The target is the cell division protein SepF from Thermogymnomonas acidicola.

Target sequence: MPLFRRRGQEESQREPRRFIDLNDVKVEDEEERPVSYVRVAEVRRTDDLGRVRDLVHSGNIVIVDCTLVSSDEVVLKRIMDEMRIISRDANGDVAGLSKSLFVLTPQGIKIDRNKIRSQV

Starting nanobody, numbered sequentially along the chain: QVQLVESGGGLVQAGGSLRLSCAASGSTSSIFWMGWYRQAPGKQRDFLAVISDDGGAGYADSVKGRFTISRDNAKNTAYLQMNSLKVEDTAVYYCAAYNLYSISEDYWGQGTQVTVSS

Co-folded model of the target and the binder:
Amino acid sequence: MPLFRRRGQEESQREPRRFIDLNDVKVEDEEERPVSYVRVAEVRRTDDLGRVRDLVHSGNIVIVDCTLVSSDEVVLKRIMDEMRIISRDANGDVAGLSKSLFVLTPQGIKIDRNKIRSQV
Amino acid sequence: QVQLVESGGGLVQAGGSLRLSCAASGSTSSIFWMGWYRQAPGKQRDFLAVISDDGGAGYADSVKGRFTISRDNAKNTAYLQMNSLKVEDTAVYYCAAYNLYSISEDYWGQGTQVTVSS
Repeated sequence: MPLFRRRGQEESQREPRRFIDLNDVKVEDEEERPVSYVRVAEVRRTDDLGRVRDLVHSGNIVIVDCTLVSSDEVVLKRIMDEMRIISRDANGDVAGLSKSLFVLTPQGIKIDRNKIRSQV
Repeated sequence: QVQLVESGGGLVQAGGSLRLSCAASGSTSSIFWMGWYRQAPGKQRDFLAVISDDGGAGYADSVKGRFTISRDNAKNTAYLQMNSLKVEDTAVYYCAAYNLYSISEDYWGQGTQVTVSS
């Protein structure tokens, strides 16, 4: 669908200019966005959360796998307490999927607490 | 929403015992951890013990061997058995809980006073 392209007297702040290509010879994608990832981190103690903090602050979703310490309730609680701090400081979100599996989200991504359940 | 109500506090002589209860009501089916904390006047709130829904328990070093946390999932109730009480155990004792999807939001009881006299 062709759209009007007006070269206004002012440039848009939201994107670089683009040509409409007649035969799709060369289309330059001038939009550049950071790539965000879903990452998995094995965590056995709070010291392991430094990298997780950096990843979340950089806009990534991090799945934290505490399986290797799942029988140590005090360690799990300490890890959870630190993850809550990371989430708060990043203005993101945090939730547990199981006793030993957690998800942290960066700013702009919230975890919906309405669980989608298997249908009967 | 989960509501927590502590009971069982009171005055006890040093060396004595008390059992605290924390009854949970409301949306309790997803409560994963329940725990006990205490706060003495002018001090920070201290972690004491935690128990998961499968019965795994952990303790702060300061109470290990004297305090026992337990849980009855059918009644949605956690217990703290406190033995060999000392004057320094005097504090307001708080129950806490959360579910897995709401670990960014804690549920807390109003607290119950425990006073240990020499």

All structures and outcomes here are computed predictions, plausible but untested by experiment.

Design 1 mutates W to E at position 33, S to K at position 52 and Y to A at position 101. In the starting nanobody, W33 and S52 hydrogen-bond to target E73, W33 also rests on target L76 and M80, and Y101 contacts target R113 and K115. Predicted affinity is much lower, so the start remains the incumbent, or best design so far. No reliable pose emerges, but removing aromatic surface and placing a carboxylate near E73 are plausible costs.

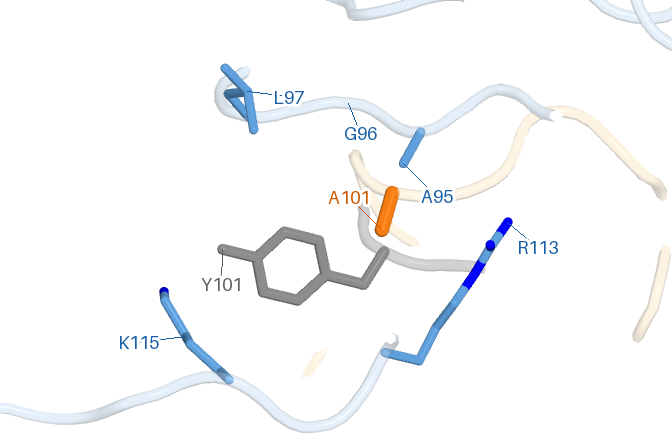
Y to A at position 101, overlaid on the incumbent's pose near target R113 and K115, with the old side chain gray, the new one orange and target residues blue. In every panel, a dashed line is a polar contact in that particular model; some don't hold up in repeat predictions, and the text doesn't count them.

Design 2 changes Y to E at position 101 and I to L at position 103, both in CDR3. Y101 leans on target K115, while I103 sits against target M80, V94, A95 and F102. Predicted affinity is about the same, and the incumbent stays. E101 keeps the backbone hydrogen bond to target R113 and forms a salt bridge with K115. L103 reproduces the isoleucine's contacts, suggesting that this hydrophobic patch accepts either isomer.

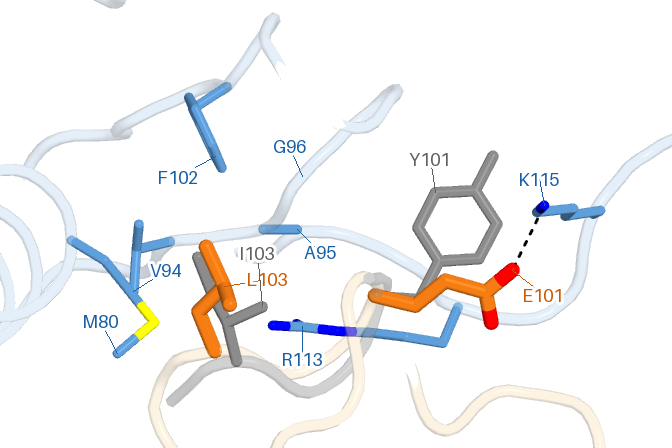
I to L at position 103 and Y to E at position 101, with target M80, V94, F102 and K115.

Design 3 mutates W to Y at position 33 and D to Y at position 106. W33 in CDR1 spans target E73, L76 and M80, and D106 in CDR3 forms a salt bridge with target R84. The pair is expected to hurt. The new contacts are uncertain, though tyrosine may be too small to reach both the polar and nonpolar partners of tryptophan.

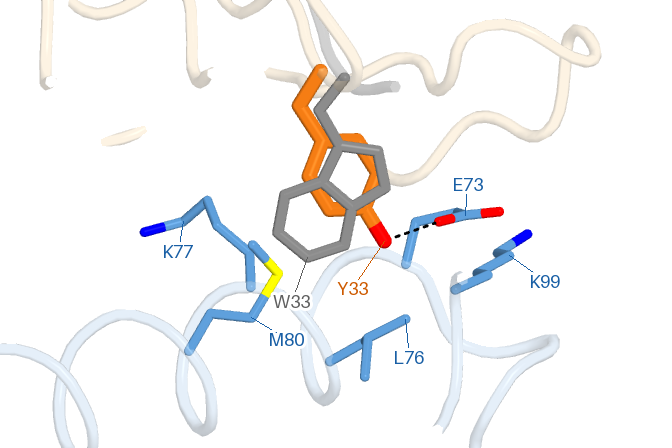
W to Y at position 33, with target E73, L76 and M80.

Design 4 combines F to Y at position 32, A to T at position 57 and L to Y at position 100. F32 lies against target K99, and A57 grazes target E73. L100 rests on target G96 and S98, with a backbone-to-backbone hydrogen bond to G96. This design is predicted to bind more weakly. Its placement is unresolved, but a bulky ring at 100 may fit poorly against the target strand.

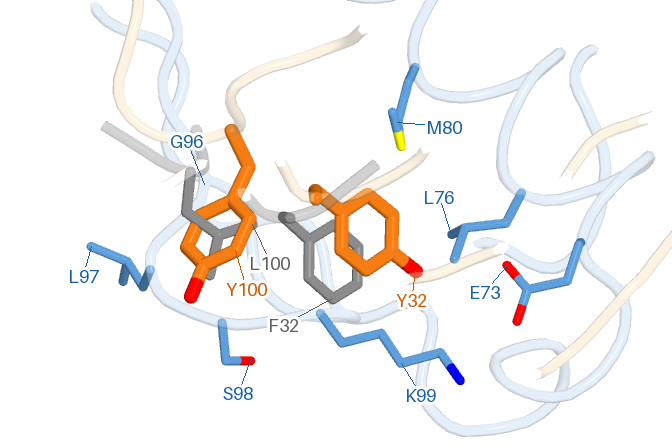
L to Y at position 100 and F to Y at position 32, with target G96, S98 and K99.

Design 5 changes Y to F at position 59, which lightly touches target V74, and L to P at position 100, the partner of target G96. It is expected to be a much weaker binder. Although there is no dependable pose, proline lacks an amide hydrogen and constrains the backbone, which could disrupt pairing with the strand.

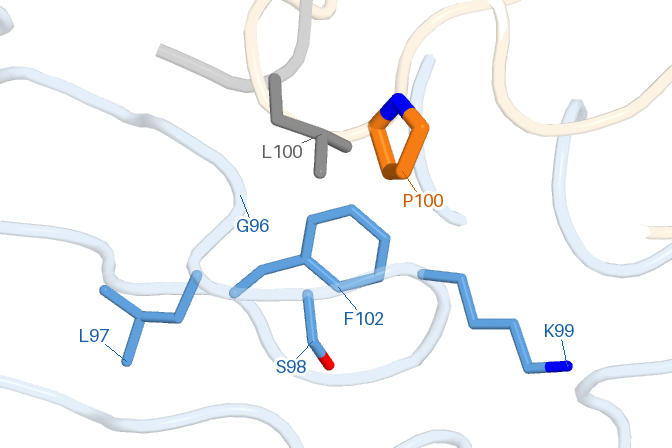
L to P at position 100, with target G96, L97 and S98.

Design 6 carries S to T at position 52, G to S at position 58 and L to V at position 100. In CDR2, S52 hydrogen-bonds to target E73 and G58 skims target E73 and V74; L100 lies along target G96 and S98. Predicted affinity is far lower, and the binding geometry is unclear. Branching close to the backbone at 52 or 100 might crowd the interface.

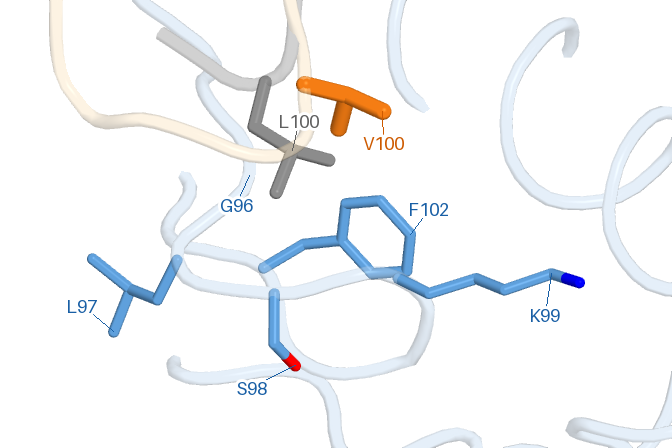
L to V at position 100, with target G96, S98 and F102.

Design 7 mutates D to G at position 54, S to R at position 102 and D to Q at position 106. D54 pairs with target K99 but sits near the like-charged target E73. S102 brushes target R113, and D106 pairs with target R84. The combination is expected to enhance affinity and becomes the incumbent. G54 makes no stable contact, R102 lies against R113 despite their shared charge, Q106 only grazes R84, and binder W33 leaves target L76. Relief of repulsion at E73 and added contact at R113 may outweigh the lost salt bridges, but the contributions cannot be separated.

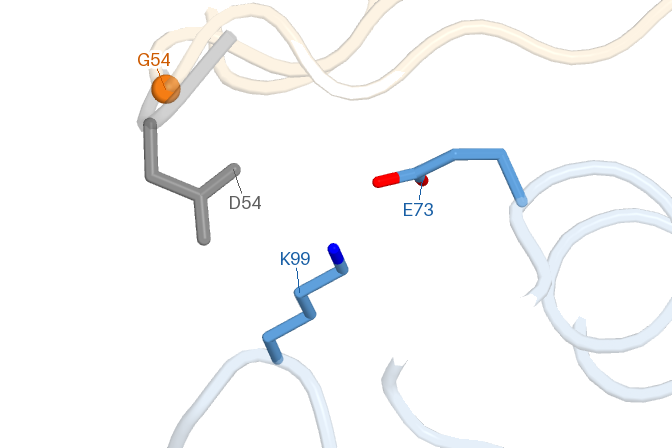
D to G at position 54, with target E73 and K99.

Design 8 changes S to Q at position 52 and G to N at position 58. The serine hydrogen-bonds to target E73, and the glycine lies at the edge of target E73 and V74. These mutations are expected to reduce affinity sharply. No trustworthy pose results; CDR2 may lack room for larger side chains beside this helix.

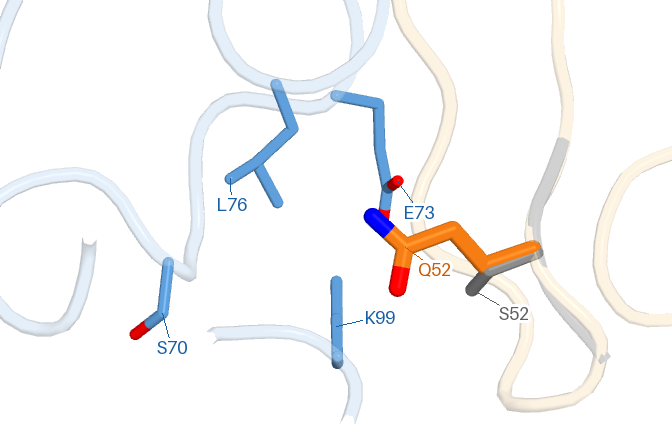
S to Q at position 52, overlaid on the incumbent's pose near target S70, E73 and L76.

Design 9 mutates L to E at position 100 and I to N at position 103. The leucine covers target G96 and S98, and the isoleucine meets target M80, V94 and F102. The result is predicted to bind far more weakly. Its contacts cannot be assigned, but burying polar groups in place of hydrocarbon probably costs hydration without compensation.

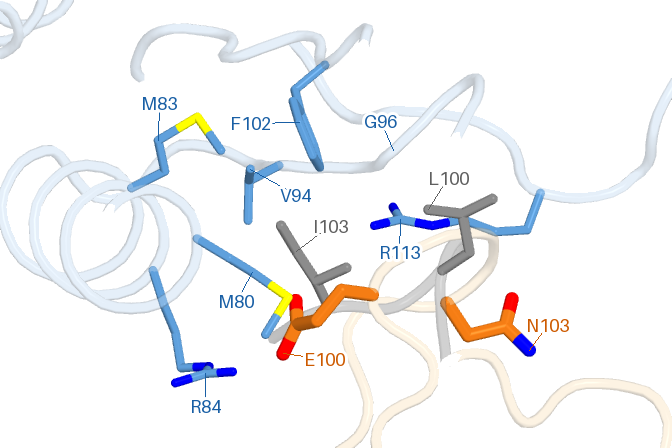
I to N at position 103 and L to E at position 100, overlaid on the incumbent's pose near target M80, V94, G96 and F102.

Design 10 introduces G to E at position 56 and G to Y at position 58. Both glycines lightly touch target E73, and G58 also borders target V74. Predicted affinity is much lower, with no settled pose. Repulsion from E73 or crowding at 58 could be responsible.

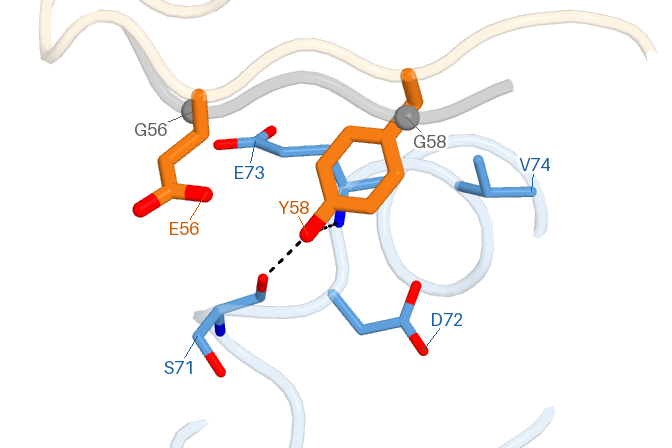
G to Y at position 58 and G to E at position 56, with target D72, E73 and V74.

Design 11 pairs W to E at position 33 with S to F at position 104. W33 engages target E73 and M80, whereas S104 only skims target R84 and V94. The mutations are expected to hurt greatly, and the complex is poorly defined. As in design 1, glutamate replaces a hydrogen-bond donor to E73 with a like charge, a likely penalty.

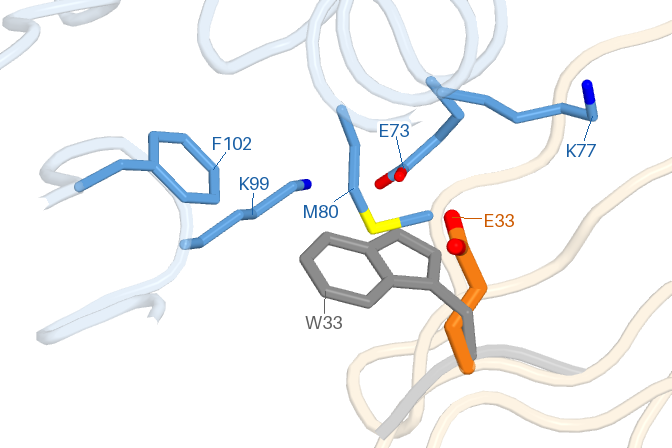
W to E at position 33, overlaid on the incumbent's pose near target E73, K77 and M80.

Design 12 changes A to S at position 57, L to S at position 100 and Q to H at position 106. A57 and Q106 make marginal contact with target E73 and R84, respectively, while L100 rests on target G96 and S98. This is expected to be a far weaker binder. Without a firm pose, lost nonpolar contact at 100 is only a tentative explanation.

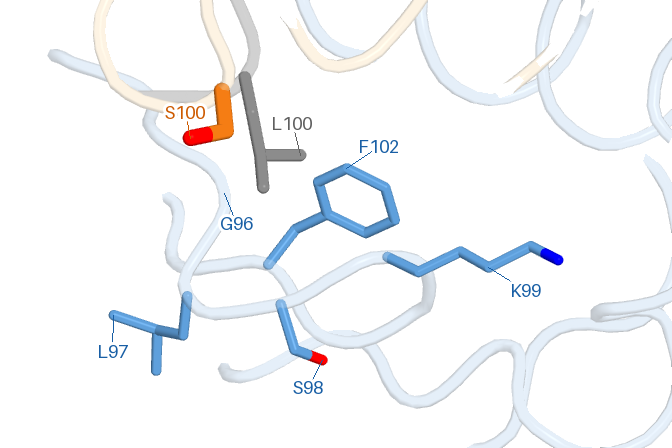
L to S at position 100, with target G96, S98 and F102.

Design 13 mutates F to Q at position 32, beside target K99, and L to H at position 100, beside target G96 and S98. It is predicted to bind much more weakly. The arrangement is uncertain, but both mutations make a nonpolar contact more polar, which may loosen the fit along the strand and adjoining loop.

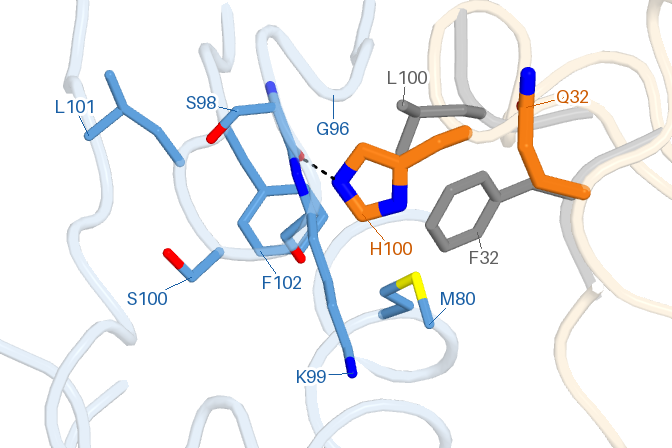
L to H at position 100 and F to Q at position 32, with target G96, S98 and K99.

Design 14 combines I to V at position 103 with Q to Y at position 106. I103 contacts target M80, V94 and F102, and Q106 grazes target R84. Predicted affinity is lower. V103 retains the patch and also reaches target R84 and A95, while Y106 lies against R84 and hydrogen-bonds to target D81. These added contacts do not explain the decline.

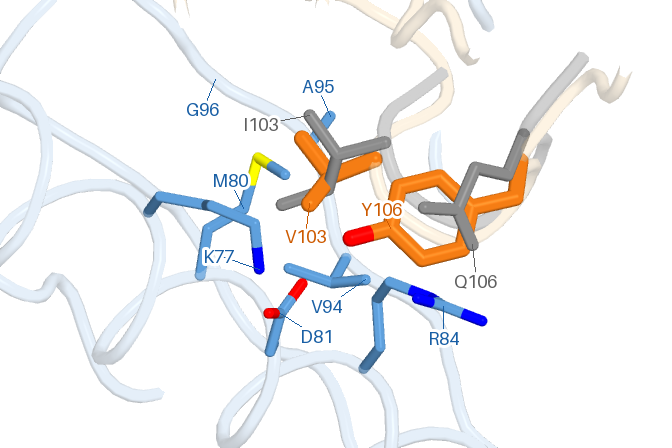
I to V at position 103 and Q to Y at position 106, with target M80, D81, R84 and V94.

Design 15 changes G to R at position 56 and Y to M at position 101. G56 brushes target E73, and Y101 rests on target A95 and R113. Predicted affinity is essentially unchanged, and neither mutation is kept. M101 preserves those contacts and the backbone hydrogen bond to R113, which may explain the tolerance here. R56 meets target S71 and E73 but approaches the positive target K99, and binder S52 loses its hydrogen bond, so gains and losses may cancel.

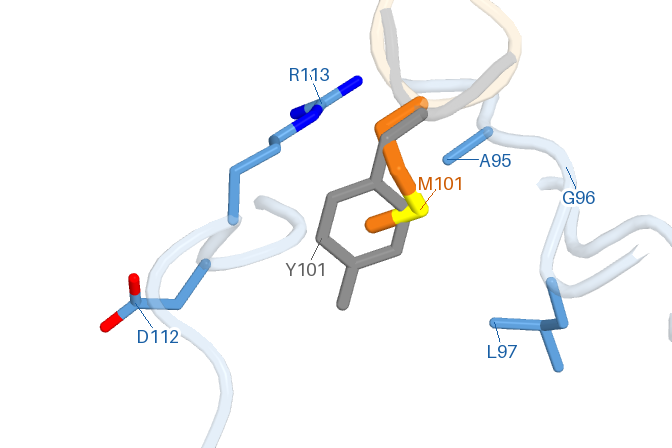
Y to M at position 101, with target A95 and R113.

Design 16 mutates F to A at position 32 and I to L at position 103. F32 adjoins target K99, and I103 occupies the patch of target M80, V94 and F102. This design is predicted to bind more tightly and replaces the incumbent. A32 still touches K99, which gains a salt bridge from binder D53. L103 contacts target V94, A95 and F102, with a backbone hydrogen bond to target R84. The smaller residue at 32 may let D53 approach K99. Leucine brings no evident gain in design 2, but neither design isolates it.

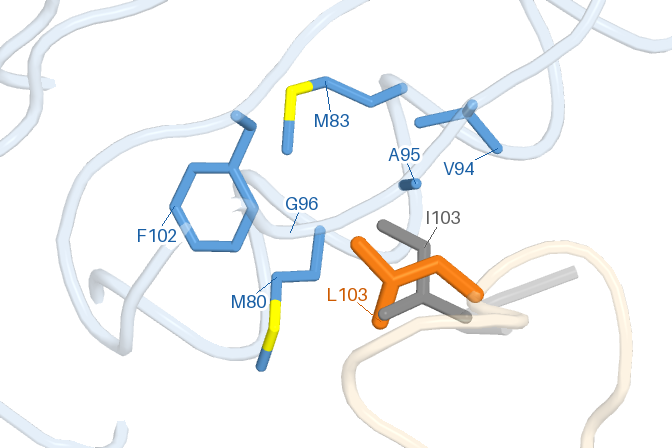
I to L at position 103, with target M80, V94, A95 and F102.

Design 17 introduces A to Y at position 32 and D to W at position 53, both contacts of target K99. The pair is expected to reduce affinity. Y32 still meets K99, but W53 finds no lasting partner and binder W33 loses target L76. Removal of the D53 salt bridge is a likely contributor.

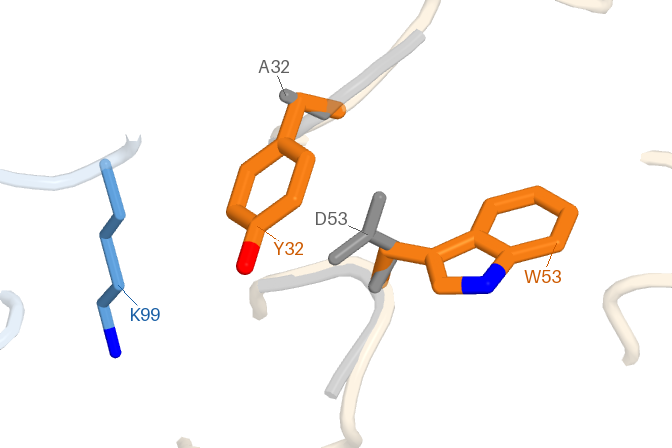
A to Y at position 32 and D to W at position 53, with target K99.

Design 18 changes S to G at position 104 and E to K at position 105. S104 skims target R84 and V94, while E105 has no consistent contact. It is expected to be a stronger binder and becomes the incumbent. G104 and K105 touch the target only lightly, but contacts shift elsewhere: binder W33 trades target L76 for F102, binder V50 gains target V74, and binder Y98 gains target K77. Binder Y37 no longer rests on K77, and binder Y101 loses a hydrogen bond to target K115. The local contacts do not explain the gain, though glycine may let CDR3 settle differently.

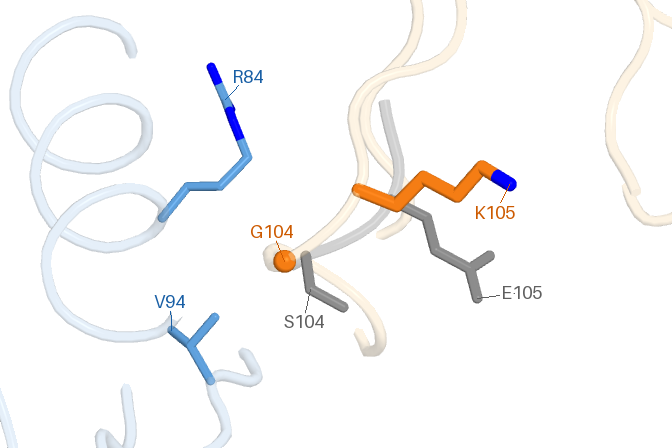
S to G at position 104 and E to K at position 105, with target R84 and V94.

Design 19 mutates S to T at position 52, Y to Q at position 98 and L to D at position 100. S52 hydrogen-bonds to target E73, Y98 covers target K77 and M80, and L100 pairs with target G96. Predicted affinity is far lower. No credible pose is available, but losing nonpolar contact with both helix and strand is probably costly.

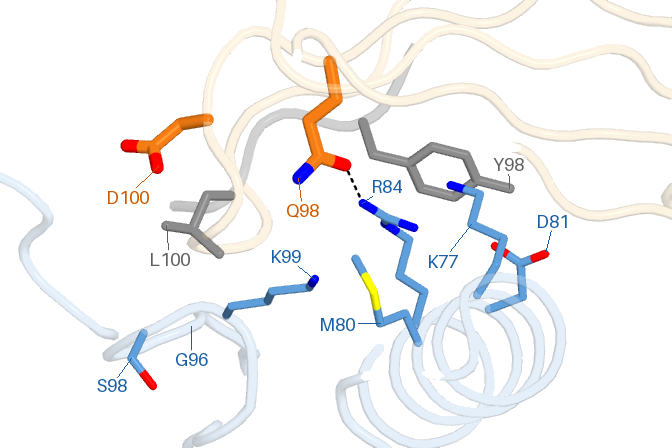
Y to Q at position 98 and L to D at position 100, with target K77, M80, G96 and S98.

The best design overall is design 18: QVQLVESGGGLVQAGGSLRLSCAASGSTSSIAWMGWYRQAPGKQRDFLAVISDGGGAGYADSVKGRFTISRDNAKNTAYLQMNSLKVEDTAVYYCAAYNLYRLGKQYWGQGTQVTVSS

Its predicted affinity is much higher than that of the start, and its interface is modelled with confidence. It carries G54, R102 and Q106 from design 7, A32 and L103 from design 16, and its own G104 and K105.

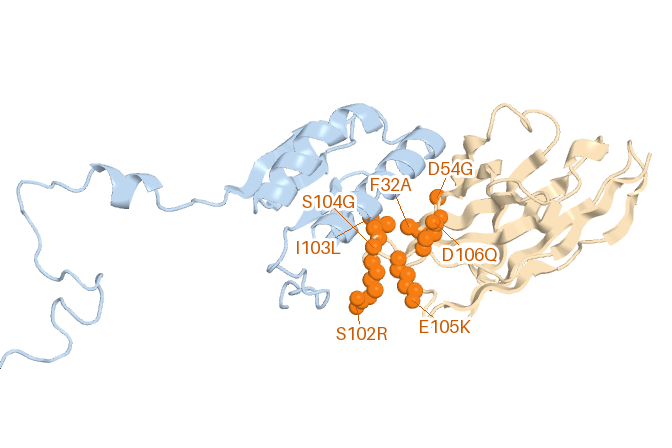
The final complex, with the target pale blue, the binder pale orange and side chains that differ from the start as orange spheres.

The predictions favor a binder with a hydrophobic center and specific polar contacts around it, although no mutation is tested alone. In CDR3, they favor leucine at 100, with its backbone paired to target G96, and leucine or isoleucine at 103 against target M80, V94, A95 and F102. Along the target helix, binder W33 and S52 hydrogen-bond to E73, while binder F47, V50 and Y98 supply nonpolar surface around target V74, K77 and M80. Near target K99, the preferred combination is a small residue at 32, aspartate at 53 and glycine at 54. Near target R84, it is glycine at 104, lysine at 105 and a hydrogen-bonding glutamine at 106. Position 101 appears more permissive, keeping its backbone bond to target R113 as tyrosine, glutamate or methionine.

The predictions disfavor designs that replace binder W33 or L100, enlarge positions 52 or 58, put a polar residue at 103, or add negative charge beside target E73.